Fitting a nanobody to the helices of an HMA domain

How does a binder cover exposed hydrophobic side chains while satisfying the charges around them? The target here, an HMA domain-containing protein from Methylobacteriaceae, poses that problem. One helix carries arginines and a lysine among small alanines, while another displays a phenylalanine and a leucine near a glutamate.

The target sequence, possibly one domain of the protein: MTVYKVKGMTCAGCARAIERAIRKQVTGNPAVEVDLEKGEVQVGNDADPQIVNFAIEGLGYQVEAVR

The starting nanobody: EVQLVESGGGLVQPGGSLTLSCAASGFAVSRNAMAWYRQAPGKKRELVAGITSRGRTAYMDSVKGRFTISRDNAKNSVYLQMNSLRAEDTAVYYCATMVVDYDSDDWDPSDLWGQGTLVTVSS

Predicted complex (target, then binder):
Amino acid sequence: MTVYKVKGMTCAGCARAIERAIRKQVTGNPAVEVDLEKGEVQVGNDADPQIVNFAIEGLGYQVEAVR
Amino acid sequence: EVQLVESGGGLVQPGGSLTLSCAASGFAVSRNAMAWYRQAPGKKRELVAGITSRGRTAYMDSVKGRFTISRDNAKNSVYLQMNSLRAEDTAVYYCATMVVDYDSDDWDPSDLWGQGTLVTVSS
Repeated sequence: MTVYKVKGMTCAGCARAIERAIRKQVTGNPAVEVDLEKGEVQVGNDADPQIVNFAIEGLGYQVEAVR
Repeated sequence: EVQLVESGGGLVQPGGSLTLSCAASGFAVSRNAMAWYRQAPGKKRELVAGITSRGRTAYMDSVKGRFTISRDNAKNSVYLQMNSLRAEDTAVYYCATMVVDYDSDDWDPSDLWGQGTLVTVSS
């Protein structure tokens, strides 16, 4: 799993929107898990980080780090 | 009312180039993420390229180095420059915006797009 640290992700609706955006933008039905308390999104390693970053930033959130 | 109109599609030989245009109305392209998707017969619609309001671009692997997404805020338009076209690029191309409704459980980032423009790459 690749972990994306996301600024501004503070509500359950935000988590659902981010998950839906990633699943729509990344082919192959990636594994996606959102941890609101840590401000982190975990996505399967086969998802292109450039596409995941686009999906998250496209909703108005900022990706601060990828690990 | 939000409206997206794609144009610029056509028939082109492998190795050729095309520029797709997307004219937006009802919202500012400068304030929204914009993307090009494509759908070939019998395949799922897939993201080709995207550009965020802050200017971050993203491309699918098969088009990196060949396609360039750009926008012109004064014309409220988004473009896709397609170079070194291959037969596998044959598809209907759709321009789309991501519209976020935080109050809706049925939100889909691809819900707002145009009618599409056909690109055929044939030898």

All structures and outcomes here are computed, and none has been measured in an experiment. Numbering is sequential along each chain and follows no antibody scheme.

In the starting model, the binder's Ala33, Ala35, Leu47, Thr52, Ala58 and Met98 surround target Phe54, while binder Arg54 and Arg56 pair with target Glu57. Each mutant is built from, and compared with, the best design so far, called the incumbent.

1. Problem: What does Gly50→Leu do in CDR2? Solution: The mutant ranks worse. Binder Gly50 only grazes target Phe54, and with leucine the model finds no reliable binding arrangement. There may be too little room for a large side chain, but no new contacts are available to confirm this.

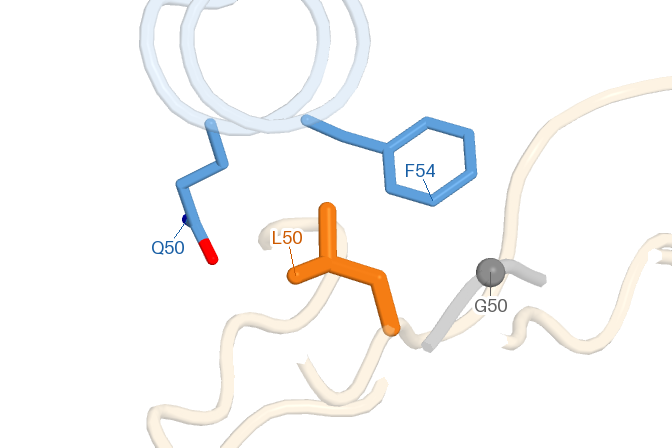
Gly50→Leu near target Gln50 and Phe54, with the old side chain gray, the new one orange and target residues blue, as in all close-ups. Only one of the repeated predictions is pictured each time, with dashes for its possible hydrogen bonds; some don't hold up in repeat predictions, and the text doesn't count them.

2. Problem: How does Asp111→Tyr fare in CDR3? Solution: It ranks better and becomes the incumbent. The aspartate has no stable partner, whereas tyrosine brushes target Lys24 and Gln25. Binder Asp106 gains a salt bridge and a backbone hydrogen bond to target Arg20, and binder Met98 reaches target Ala21, although binder Tyr37 loses its hydrogen bond to Gln25. The ring may help mainly by settling the loop against the basic helix.

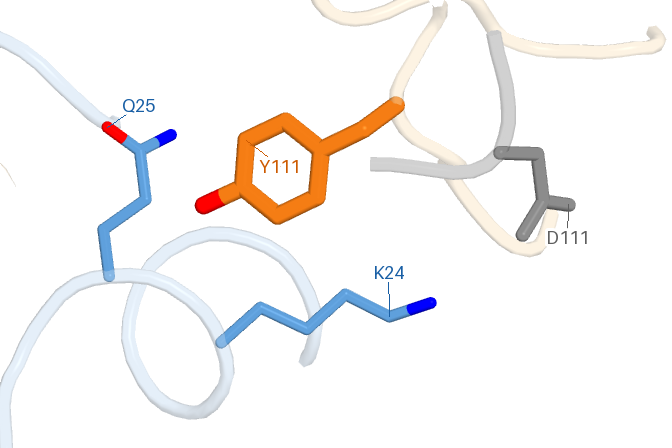
Asp111→Tyr beside target Lys24 and Gln25.

3. Problem: What follows from Tyr111→Ser? Solution: The calculation disfavors it. Serine makes no lasting target contact. Binder Tyr37 recovers its hydrogen bond, but binder Met98 leaves target Ala21 and Gln25, and binder Asp106 loses its backbone bond to target Arg20. A hydroxyl alone apparently cannot stand in for the ring.

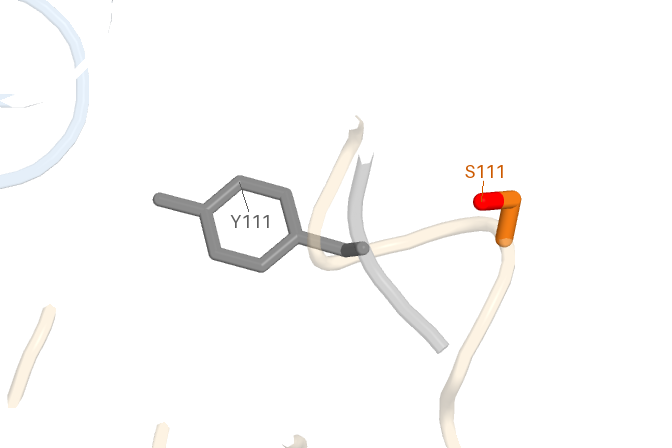
Tyr111→Ser, with the old binder laid onto the new pose and no target residue near enough to draw.

4. Problem: Where does Ala35→Trp, in CDR1, rank? Solution: It ranks worse than the incumbent. Tryptophan keeps alanine's contact with target Phe54 and extends to target Gly58, while binder Ala33 loses Phe54. The indole may be too bulky to sit comfortably here.

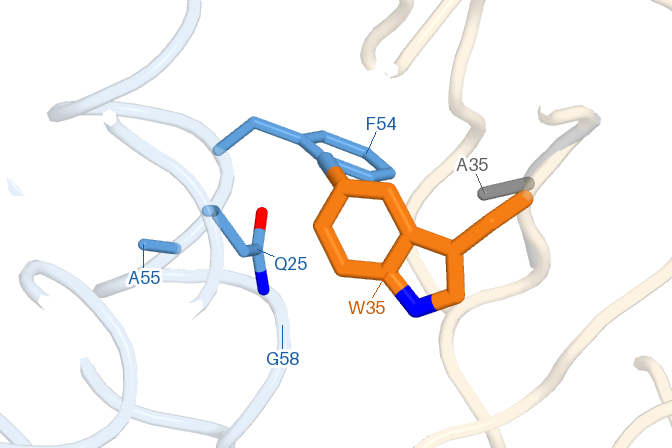
Ala35→Trp among target Gln25, Phe54, Ala55 and Gly58.

5. Problem: How does Gly50→Leu behave with binder Tyr111 in place? Solution: It is again predicted to be harmful. Glycine lies just within reach of target Phe54, and the leucine mutant cannot be placed with confidence. Crowding remains a plausible cause.

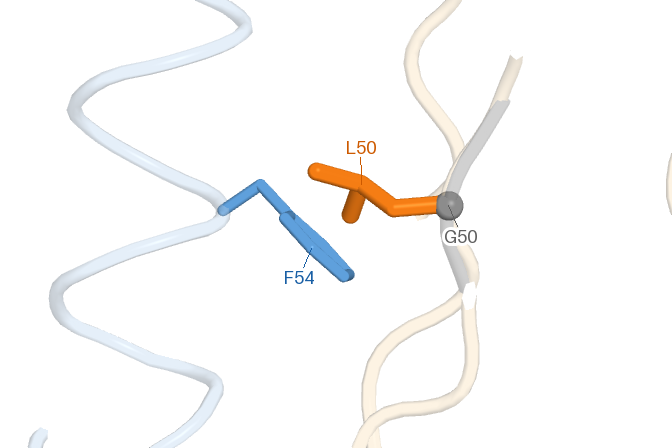
Gly50→Leu near target Phe54, with the mutant laid onto the earlier design's pose.

6. Problem: What is the effect of Arg54→Ser in CDR2? Solution: The replacement is predicted to diminish binding. In the incumbent, this arginine rests against target Gln62, whereas serine only skims target Glu57. Losing reach and positive charge near a glutamate may outweigh the hydrogen bond that binder Tyr111 gains to target Gln25.

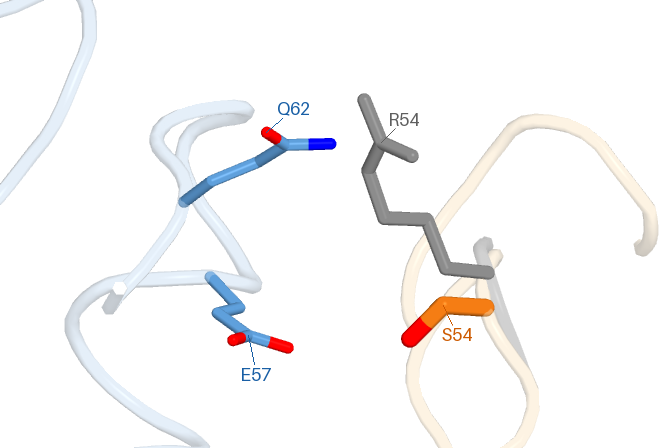
Arg54→Ser with target Glu57 and Gln62.

7. Problem: What happens with Trp107→Leu in CDR3? Solution: This mutant ranks worse. Tryptophan spans target Cys11, Gly13 and Cys14, where a loop enters the basic helix, but leucine meets only Gly13. A broad, flat ring probably covers these small residues better than a branched chain does.

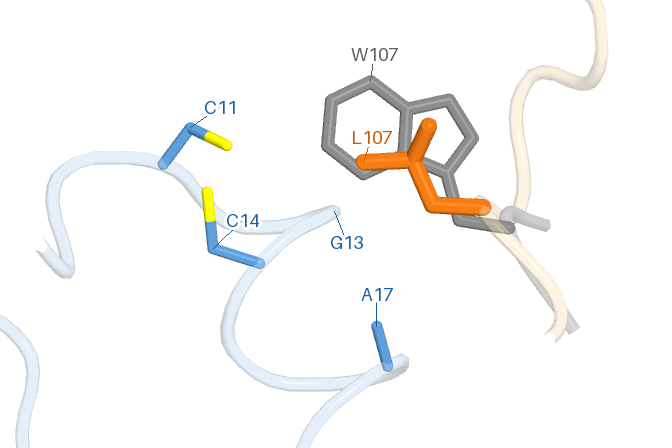
Trp107→Leu by target Cys11, Gly13, Cys14 and Ala17.

8. Problem: How does Ala35→Ile compare? Solution: It ranks far better and joins Tyr111 in the incumbent. Like alanine, isoleucine touches target Phe54. Binder Leu47 shifts from target Ile51 to Gln25, and binder Arg54 meets target Glu57. Binder Ala33 loses Phe54, as it does in the Trp35 mutant, so that loss cannot separate the two outcomes. Isoleucine plausibly fills a space that alanine underfills and tryptophan overfills, though the contacts alone do not explain so large a gain.

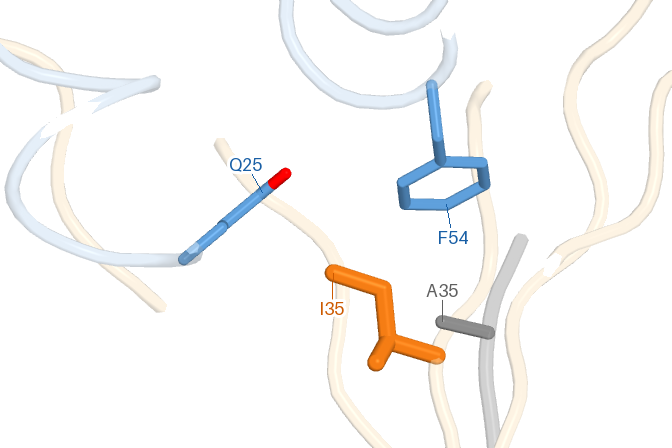
Ala35→Ile beside target Gln25 and Phe54.

9. Problem: What does Thr52→Arg do in CDR2? Solution: The mutant ranks far worse. Threonine lies against target Phe54 and Glu57 and hydrogen-bonds to the latter, while arginine yields no trustworthy pose. Its charge complements the glutamate, but the position seems to need a short side chain.

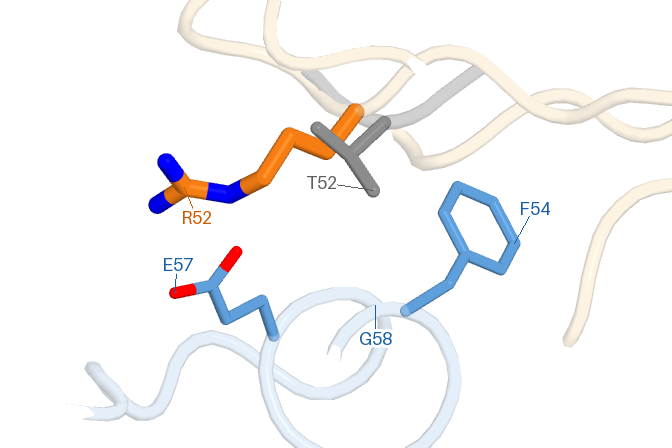
Thr52→Arg with target Phe54, Glu57 and Gly58.

10. Problem: How is Arg54→Tyr judged? Solution: It is disfavored by the calculation. Arginine now leans on target Glu57, whereas tyrosine finds no consistent partner, and binder Thr52 loses its hydrogen bond to that glutamate. Together with the serine mutant, this suggests a preference for a flexible, positive side chain.

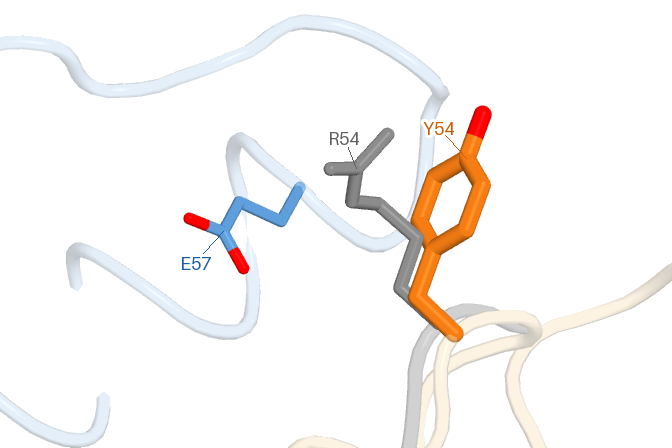
Arg54→Tyr near target Glu57.

11. Problem: What comes of Ala58→Val in CDR2? Solution: It is predicted to be harmful. Valine adds target Ile51 to alanine's contacts with Gln50 and Phe54, but binder Tyr59 loses its backbone hydrogen bond to Gln50, and binder Arg56 leaves target Asn53. The extra bulk may lift this strand from the helix.

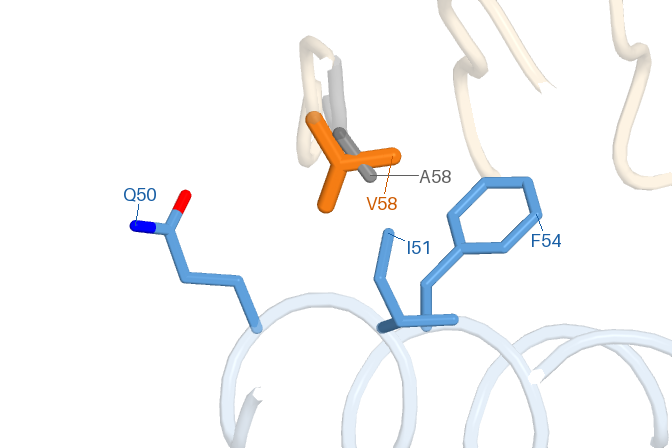
Ala58→Val against target Gln50, Ile51 and Phe54.

12. Problem: Where does Trp107→Pro stand? Solution: It is predicted to be harmless, ranking about level, and the incumbent keeps tryptophan. Proline retains target Gly13, gives up Cys11 and Cys14, and adds a backbone hydrogen bond to target Arg20. Binder Asp106 trades its backbone bond to target Arg16 for a salt bridge, while binder Asp108 loses its bridge to Arg20. The new polar contacts may offset the losses.

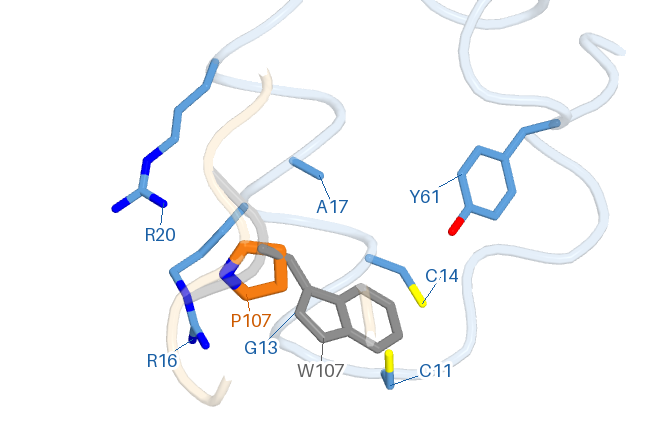
Trp107→Pro with nearby target residues, including Cys11, Gly13, Cys14, Arg16 and Arg20.

13. Problem: What results from Tyr111→Thr? Solution: The design ranks far worse. Tyrosine now lies against target Lys24, while threonine holds no steady partner. As with serine, binder Met98 loses target Ala21, supporting the idea that the ring helps seat CDR3.

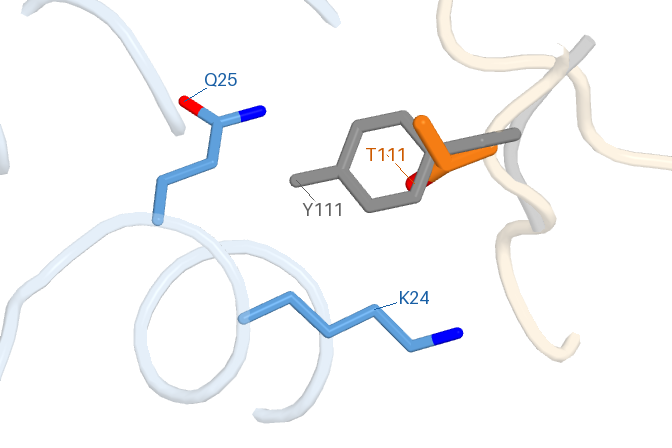
Tyr111→Thr near target Lys24 and Gln25.

14. Problem: How does Trp107→Leu fare alongside binder Ile35? Solution: The calculation again disfavors it. Contact shrinks from target Cys11, Gly13 and Cys14 to Gly13 alone, and binder Asp106 loses its backbone bond to target Arg16. Leucine seems to surrender the same surface as proline without the local compensation.

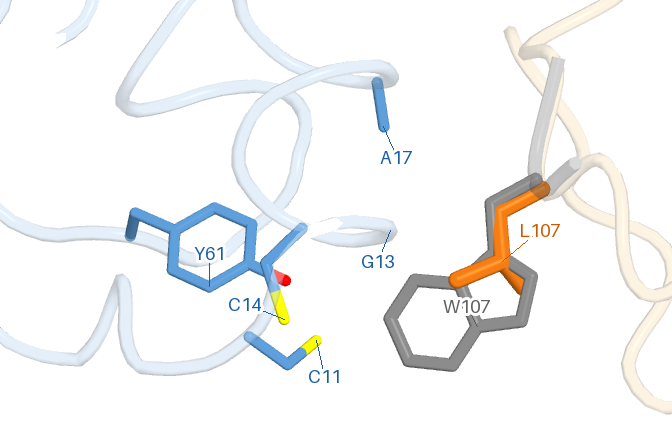
Trp107→Leu among target Cys11, Gly13, Cys14, Ala17 and Tyr61.

15. Problem: What does Asp108→Gln change in CDR3? Solution: It is predicted to diminish binding. Both side chains touch target Arg20, but a salt bridge becomes a hydrogen bond. Binder Pro109 also loses target Ala21 and its backbone bond to target Lys24. The negative charge probably anchors this stretch of loop.

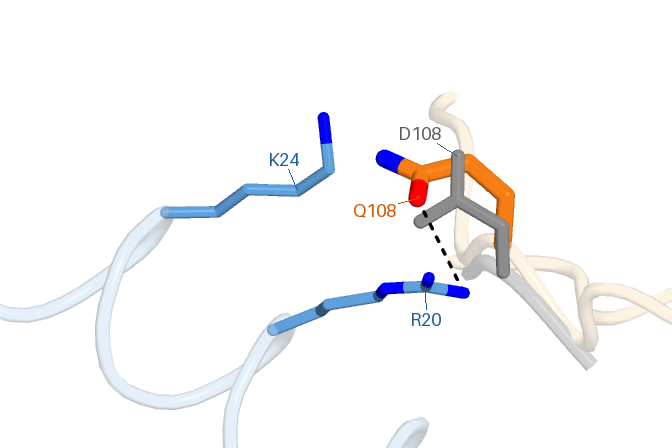
Asp108→Gln with target Arg20 and Lys24.

16. Problem: How does Met34→Thr, in CDR1, rank? Solution: It ranks worse. Either residue makes only glancing contact with target Phe54, so direct contacts do not explain the result. Binder Thr52 loses its hydrogen bond to target Glu57, and binder Arg54 leaves that glutamate. This methionine usually faces a nanobody's core and may support the loops from within.

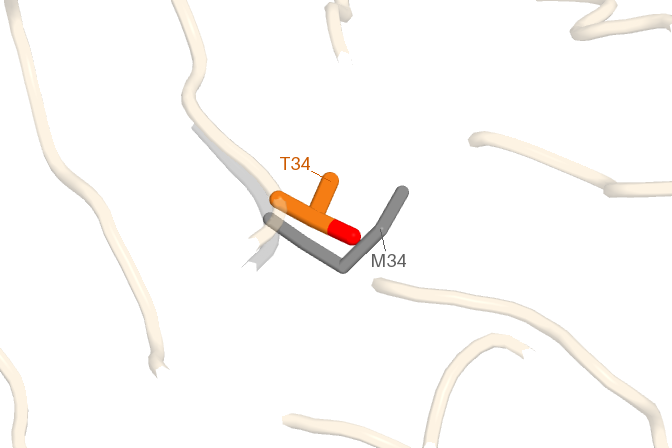
Met34→Thr, with no target residue near enough to draw.

17. Problem: What is the outcome of Ala58→Leu? Solution: The replacement is disfavored by the calculation. Like valine, leucine keeps target Gln50 and Phe54 and adds Ile51. Meanwhile, target Glu57 loses its hydrogen bond from binder Thr52 and its contact with binder Arg54. Both larger side chains appear to gain contact at their neighbours' expense.

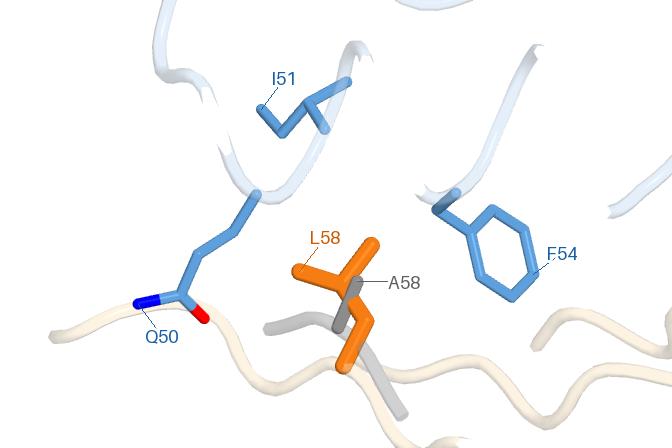
Ala58→Leu against target Gln50, Ile51 and Phe54.

The best design overall carries Ala35→Ile/Asp111→Tyr. It ranks far better than the start, and its interface is predicted with confidence.

Its sequence: EVQLVESGGGLVQPGGSLTLSCAASGFAVSRNAMIWYRQAPGKKRELVAGITSRGRTAYMDSVKGRFTISRDNAKNSVYLQMNSLRAEDTAVYYCATMVVDYDSDDWDPSYLWGQGTLVTVSS

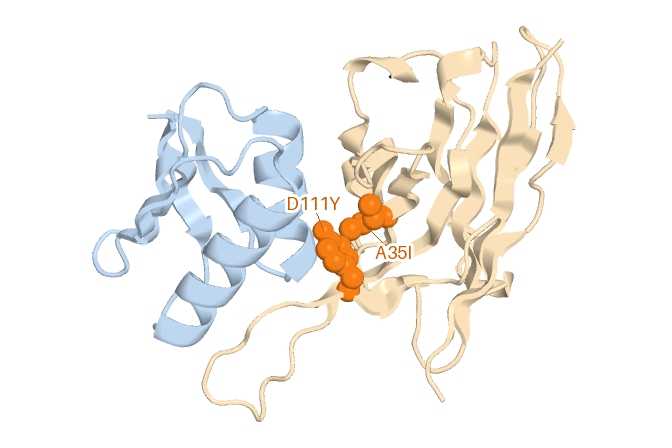
The whole final complex, with the target pale blue, the binder pale orange and the side chains from Ala35→Ile/Asp111→Tyr as orange spheres.

What, then, does this target want? Around target Phe54, the predictions favor closely matched sizes: a medium, branched hydrophobe at binder position 35, with small Gly50 and Ala58 nearby. At target Glu57, they favor the binder's short hydrogen-bonding Thr52 and positive Arg54, with Arg56 supplying a salt bridge.

Along the basic helix, they favor an acidic CDR3, with binder Asp106 and Asp108 paired to target Arg20, and an aromatic Tyr111 against target Lys24. Binder Met98 and Pro109 cover the helix's alanines in the model, though neither is varied. Binder position 107 accepts tryptophan or proline about equally.

The predictions argue against tryptophan at binder position 35, added bulk at 50, 52 or 58, leucine at 107, small polar residues at 111, threonine at 34, and removing the charge at 54 or 108.